The target was a Rieske domain-containing protein from Sphingopyxis macrogoltabida.

Target sequence: MTERAMSGEESASATWHSVVDCSAVDSGEAYGAEINGQQIVIFHTEEGFFCTGNLCTHGEAMLSDGLLDGCIVECPLHFAQFDVRTGEALSSPAFIPVSSYPTRIVDEKVEILMPS

Starting minibinder: GEAERAENRRLERQIKRILRKMRRVPLDEVSDEDFLEFRDLMNEYIDFAEKHGLILEGAGPYLLVIYRRYEAAWEAAQ

Predicted complex (target, then binder):
Amino acid sequence: MTERAMSGEESASATWHSVVDCSAVDSGEAYGAEINGQQIVIFHTEEGFFCTGNLCTHGEAMLSDGLLDGCIVECPLHFAQFDVRTGEALSSPAFIPVSSYPTRIVDEKVEILMPS
Amino acid sequence: GEAERAENRRLERQIKRILRKMRRVPLDEVSDEDFLEFRDLMNEYIDFAEKHGLILEGAGPYLLVIYRRYEAAWEAAQ
């Protein structure tokens, strides 16, 4: 944890980052990227676009390599499941969520809100 | 090269699409038609990687584990 990142919400600098064109990620697919040194993944679901950390909390695996079905992604290493809308870990006994980032669409691009 | 890696990722997307369909039914209720499509895509994926010397990292090992599960179930049902 950094001292600047540990400041309250009003002290943390968070900015919107353009990640990928909406058209580059078909429904049911995921797009991994690195923003400000953070591995993130954009999921295109029938409910819209969502973003989480890309590293599975069970080990060195990327959620973008796994299987997205609806709003549930399965990690390719140990088959842990996460809700992409919230980052919540769904498979027992794993309870460590992945980070979740607000998303929005601006000029047909997916943007995420991330601390600088 | 980059074109070969892009084709490899395209095959992965096709495989994941049929896999999502197959997972909506119990393992032993997957139709022959769906399993054979999945198998054909997996064979193409593996053959393409071998032909072009691609290392199947990330999604590859995961898909192979899943393929072995479905293959075993399909063979047992024959």

All structures and binding outcomes here were computed rather than measured.

In round 1, K16Q, R20M and V65E gave a complex predicted to form far less readily than with the starting design, the first baseline. On binder helix 1, Lys16 had hydrogen-bonded to the target backbone at Asp65 and Gly66, and Arg20 at Gly28 and Leu68. On helix 3, Val65 had grazed the target's Phe79. The variant could not be placed reliably, perhaps because losing two positive charges and adding a negative one suited this acidic site poorly.

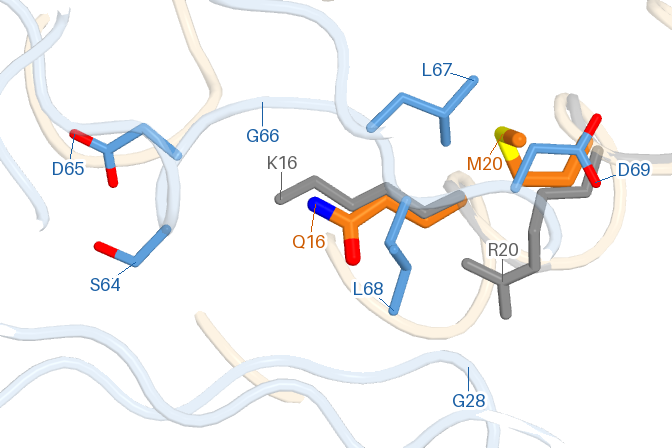
R20M and K16Q overlaid on the baseline pose near target Gly28, Asp65, Gly66 and Leu68, with old side chains gray, new ones orange and target residues blue. Only one of the repeated predictions is pictured each time, with dashes for its possible hydrogen bonds; the text counts only contacts that most of the models share.

Round 2 combined K16N, R23G and G58K, and the computed outcome was strongly negative for binding. Besides shortening Lys16, it removed the binder's Arg23 side chain, which had rested against target Leu67 and formed a salt bridge with Glu74. Binder Gly58, in a loop, had only brushed target Asp65. No dependable pose emerged, and no single substitution could be blamed.

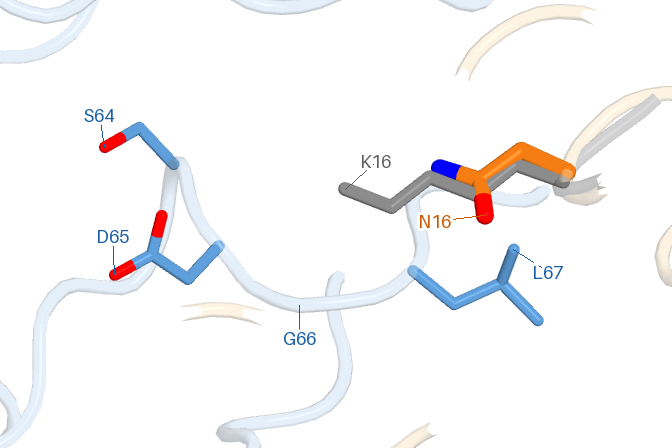
K16N overlaid on the baseline pose beside target Ser64, Asp65, Gly66 and Leu67.

In round 3, predicted binding strength for Y62F was lower than for the baseline. Tyr62, on binder helix 3, had nestled against target Gly66, Leu67, Pro76 and Phe79 while hydrogen-bonding to Glu74. Phenylalanine lacks only the hydroxyl, so that bond probably mattered, although the variant's pose was uncertain.

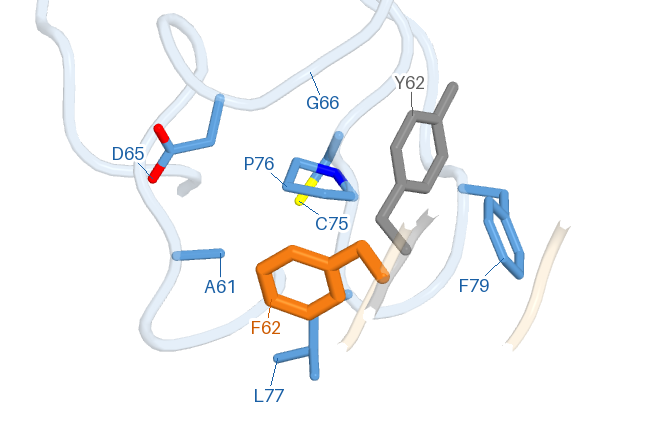
Y62F near target Gly66, Pro76 and Phe79.

Round 4 brought R17N, R23F and R69F, and modelled binding trailed the baseline by a wide margin. Binder Arg17 had skimmed target Glu29, Arg23 had paired with target Glu74, and Arg69 had leaned on target Phe79. Losing three positive charges plausibly weakened the attraction, but the new contacts could not be resolved.

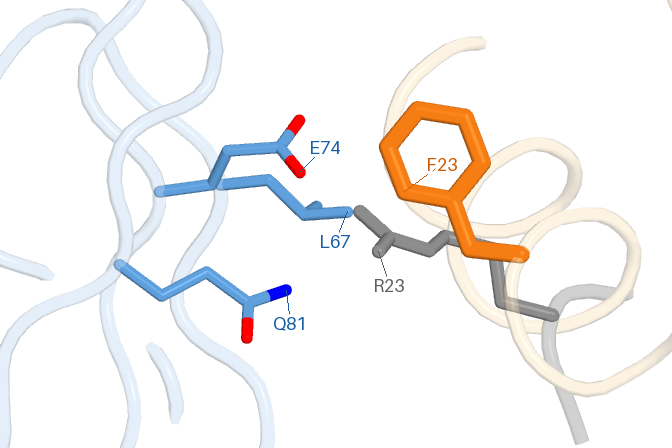
R23F beside target Leu67, Glu74 and Gln81.

After Y62D in round 5, expected affinity stood far below the baseline's. There was no trustworthy pose, but aspartate would remove the binder's ring from a largely nonpolar patch and bring a negative charge toward the target's Glu74.

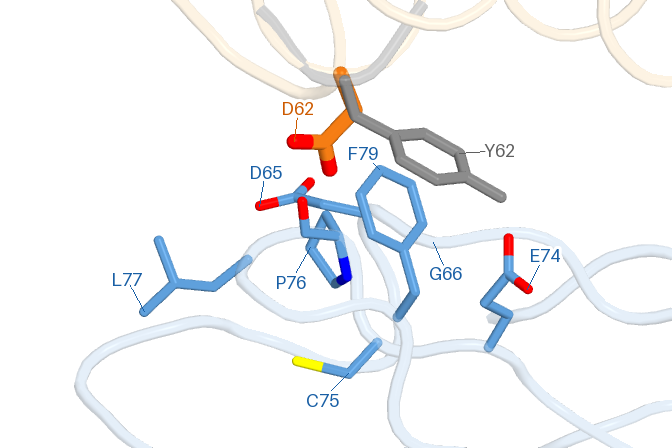
Y62D overlaid on the baseline pose near target Glu74, Pro76 and Phe79.

Round 6 tried Y62E, and its predicted effect on binding was highly unfavorable. Glutamate's extra reach did not restore a clear binding mode. Both acids fared worse than phenylalanine, suggesting that the ring of binder Tyr62 mattered as well as its hydroxyl.

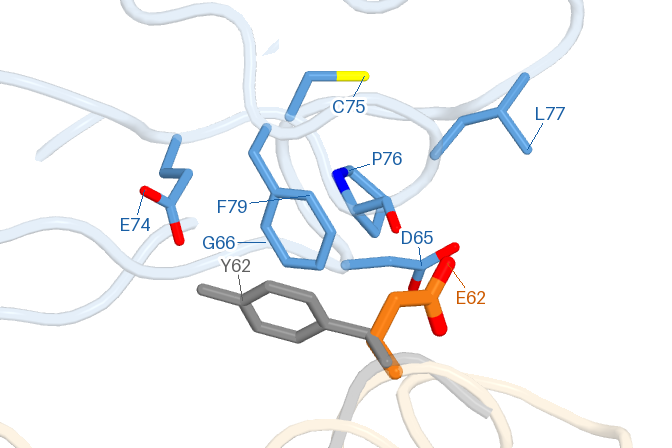
Y62E overlaid on the baseline pose near target Glu74, Pro76 and Phe79.

With A59V in round 7, the complex was predicted to form much less readily. Ala59, on binder helix 3, had sat against the target's Asp65. Branched valine may have been too bulky for that spot, though the pose was too uncertain to show a clash.

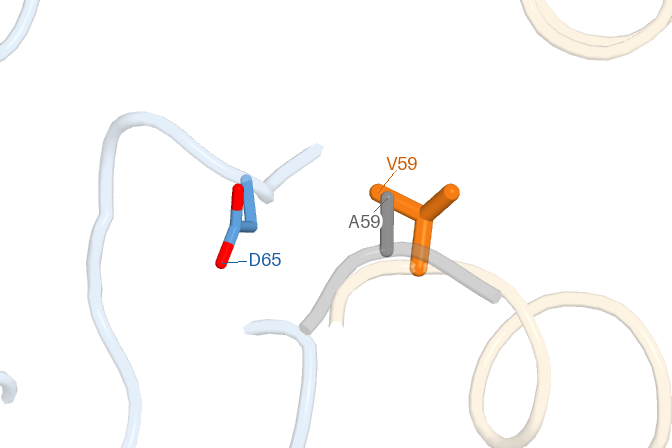
A59V beside target Asp65.

Round 8 tested R23K, and the computed outcome was flat. Lysine still lay against target Leu67 but lost the salt bridge to Glu74. Elsewhere, binder Lys16 gained a hydrogen bond to the backbone of target Ser64, and binder Arg17 a salt bridge with target Glu29, while binder Glu12 came close to the like-charged target Asp65. These shifts may have cancelled out, and arginine stayed.

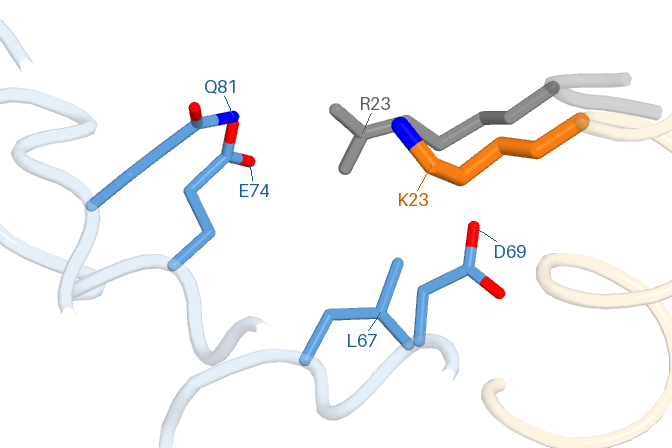
R23K near target Leu67, Asp69 and Glu74.

In round 9, predicted binding strength for K16D was far lower than for the baseline. Binder Lys16 had touched target Leu67 and hydrogen-bonded to the neighboring backbone. Short, negative aspartate cannot donate such bonds and might be repelled by target Asp65, which could explain why no convincing pose appeared.

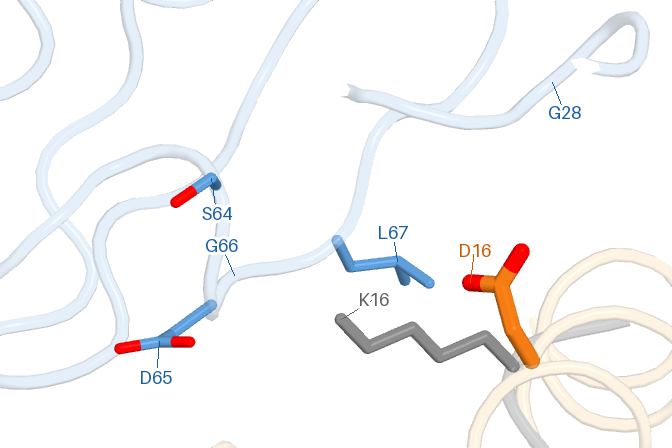
K16D overlaid on the baseline pose near target Asp65, Gly66 and Leu67.

Round 10 combined I18L, D28N and I55L, and modelled binding surpassed the baseline's, so all three were carried forward. None of these binder positions, 18 in helix 1 and the others in loops, made steady contact with the target before or after. Elsewhere, binder Arg17 and Arg23 gained salt bridges with target Glu29 and Asp69 respectively, while binder Leu19 and Arg20 lost contact with target Leu67. Shedding a negative charge or subtly repositioning the helix might have helped, but the contacts did not single out a cause.

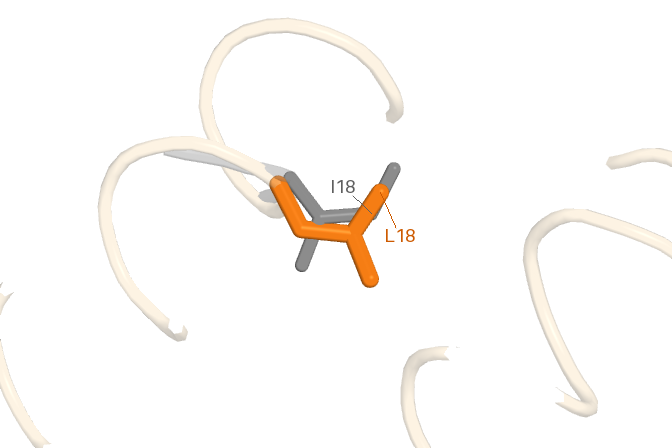
I18L, with no target residue close enough to draw.

After A59S in round 11, expected affinity stood above that of the new baseline, and the substitution was kept. Binder Ala59 had by then only grazed target Asp65, whereas serine hydrogen-bonded to its backbone. Binder Lys16 lost its own bond to that residue. Set beside valine's result, this suggested that the position suited a small side chain, ideally one with a hydroxyl.

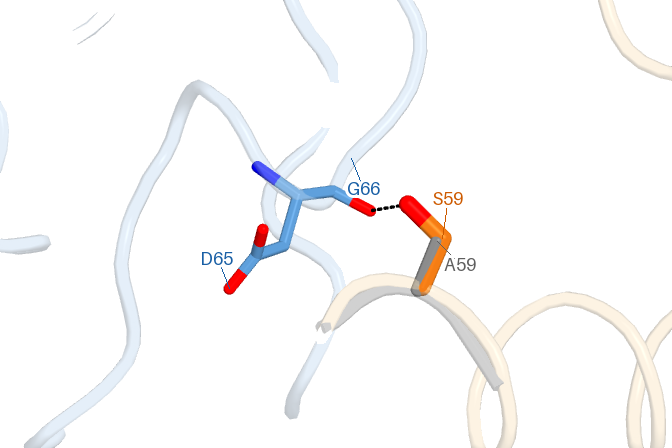
A59S beside target Asp65 and Gly66.

Round 12 tried V65T, and its predicted effect on binding was negligible. At this helix 3 position, valine and threonine both rested against the target's Phe79, so their similar shape apparently sufficed. The baseline kept valine.

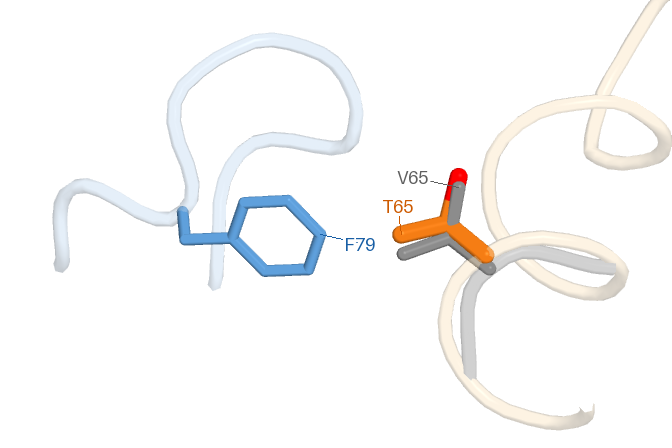
V65T beside target Phe79.

With R24F in round 13, the complex was predicted to form far less readily. Arg24, on binder helix 1, had made a salt bridge with target Asp69. Phenylalanine instead lay against target Leu67 and Asp69, and binder Arg20 lost its hydrogen bond to the backbone of target Leu68. The added packing seemed a poor trade for those polar interactions.

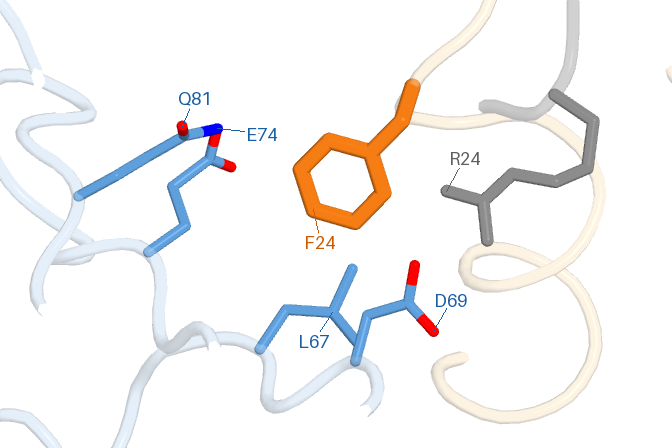
R24F near target Leu67 and Asp69, with the old binder overlaid on the new pose.

Round 14 combined N8L, N43D and L56E, and the computed outcome was neutral, so none was kept. These binder positions, in helix 1, helix 2 and a loop respectively, had no lasting target contact in either design. Two added acids appeared tolerable there, at least in this combination.

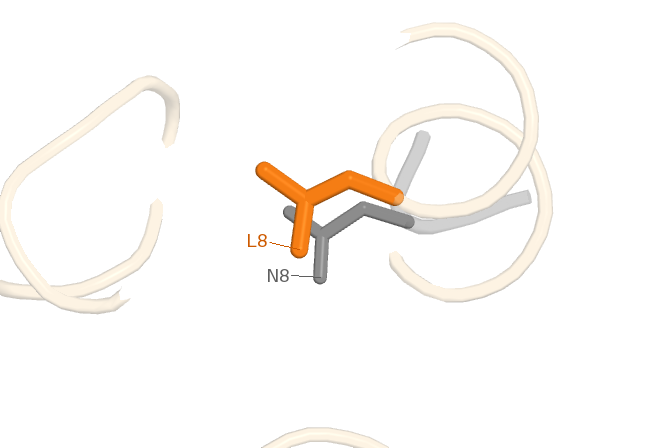
N8L, with no target residue near enough to show.

In round 15, predicted binding strength with S59D, Y62I and I66K fell far below the baseline's. The substitutions replaced the serine bonded to target Asp65, the tyrosine bonded to target Glu74 and an isoleucine lying against target Phe79. No reliable pose remained, probably because so much of helix 3's binding face had changed at once.

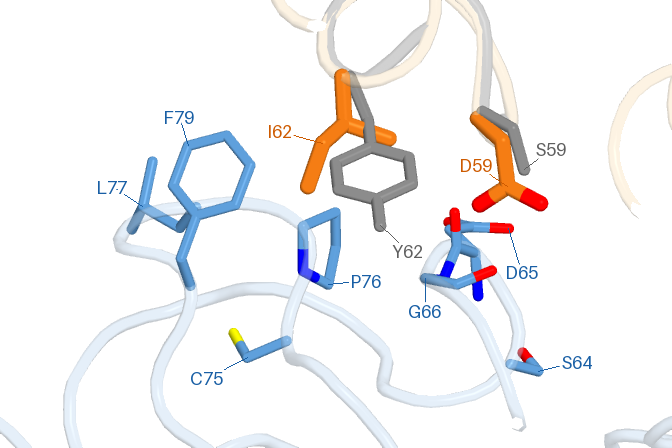
Y62I and S59D overlaid on the baseline pose near target Asp65, Pro76 and Phe79.

Round 16 brought R13L, K16D and R69K, and modelled binding lagged far behind the baseline. Binder Arg13 had touched target Glu29, Lys16 had engaged target Gly66 and Leu67, and Arg69 had met target Phe79. The new arrangement was unclear. K16D had been very damaging alone, so the round revealed little about the other two substitutions.

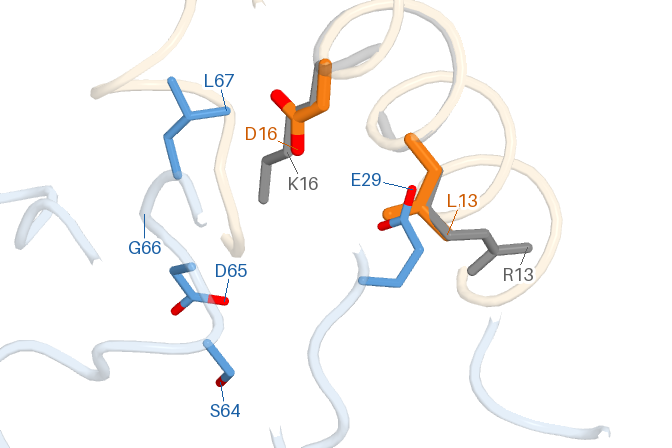
K16D and R13L overlaid on the baseline pose near target Glu29, Gly66 and Leu67.

After N43D alone in round 17, expected affinity stood level with the baseline's. Neither side chain at this helix 2 position steadily touched the target, echoing round 14, and asparagine stayed.

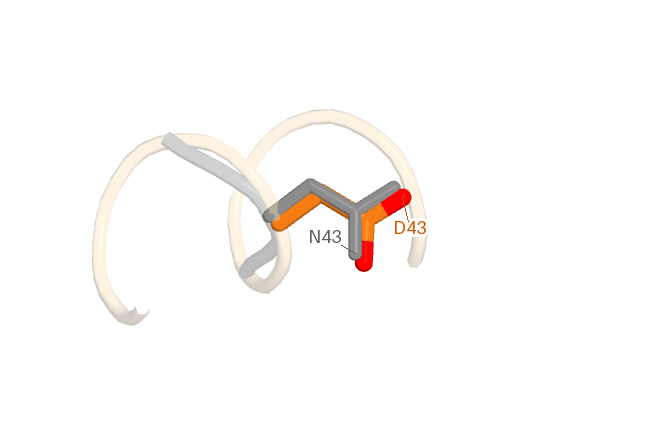
N43D, with no target residue close enough to draw.

Round 18 tried F48Y, and its predicted effect on binding was essentially nil. This helix 2 position made no consistent target contact with or without the hydroxyl, and the baseline was unchanged.

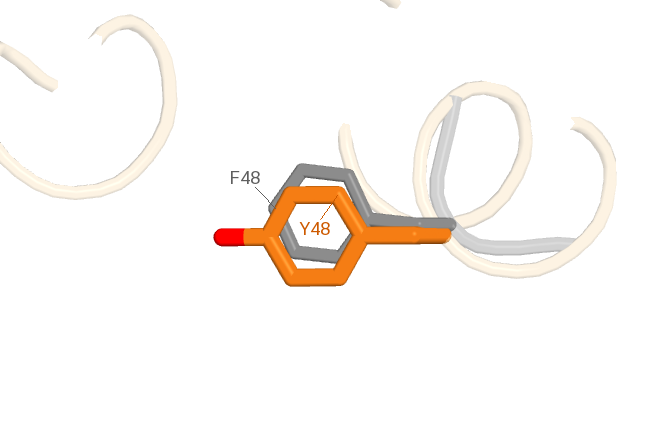
F48Y, with no target residue near enough to show.

With R13K, Y62F and V65R in round 19, the complex was predicted to form much less readily. Binder Lys13 gained a salt bridge with target Glu29, and Arg65 exchanged valine's contact with target Phe79 for hydrogen bonds to the target backbone at Pro76 and Leu77. Binder Phe62 kept the ring's packing but lost the bond to target Glu74. Binder Arg23 also lost its bridge to target Asp69, and binder Arg69 its contact with target Phe79. The losses apparently outweighed the gains, with Y62F a likely contributor given round 3.

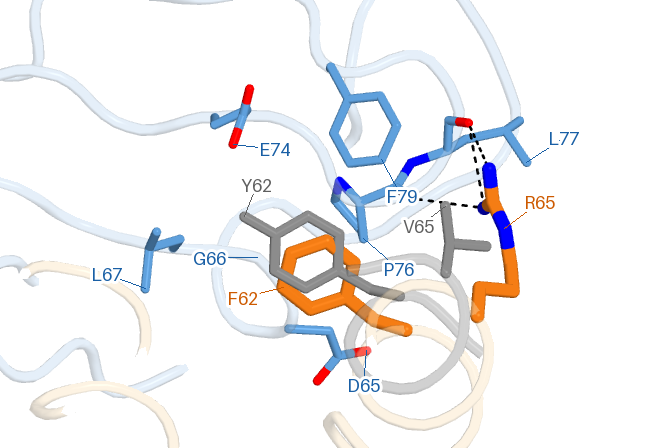
Y62F and V65R near target Glu74, Pro76, Leu77 and Phe79.

The best design overall came from round 11. It carried I18L, D28N, I55L and A59S, had a confidently modelled interface, and was predicted to bind far better than the start.

Final sequence: GEAERAENRRLERQIKRLLRKMRRVPLNEVSDEDFLEFRDLMNEYIDFAEKHGLLLEGSGPYLLVIYRRYEAAWEAAQ

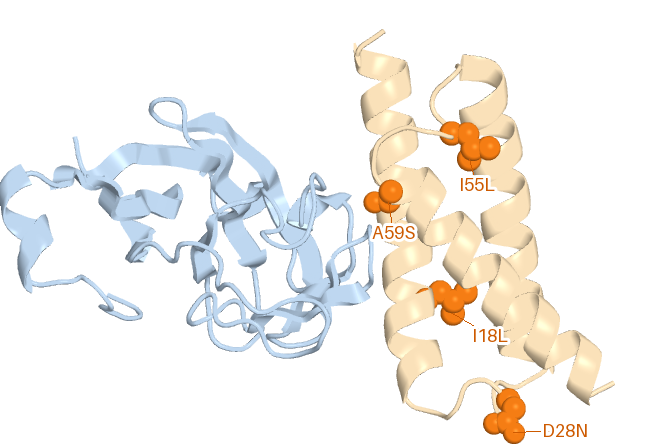
The whole final complex, with the target pale blue, the binder pale orange and the side chains changed by I18L, D28N, I55L and A59S as orange spheres.

For this target, the predictions favored long, positive side chains along binder helix 1. Arg13 and Arg17 met target Glu29, Lys16 and Arg20 hydrogen-bonded to the target backbone, and Arg23 and Arg24 paired with target Asp69, with Arg23 also reaching target Glu74. Single substitutions supported this most clearly at positions 16 and 24, and lysine was tolerated at 23.

On binder helix 3, they favored a small hydrogen-bonding serine at 59 and a tyrosine at 62, its ring against the target's nonpolar patch and its hydroxyl toward target Glu74. Binder Val65, Ile66 and Arg69 supplied packing around target Phe79, with threonine serving about equally well at 65, although 66 and 69 were never changed alone. The choices to avoid, by these predictions, were acids at binder positions 16 and 62, loss of the Tyr62 hydroxyl, branched bulk at 59, and trading the Arg24 salt bridge for aromatic packing.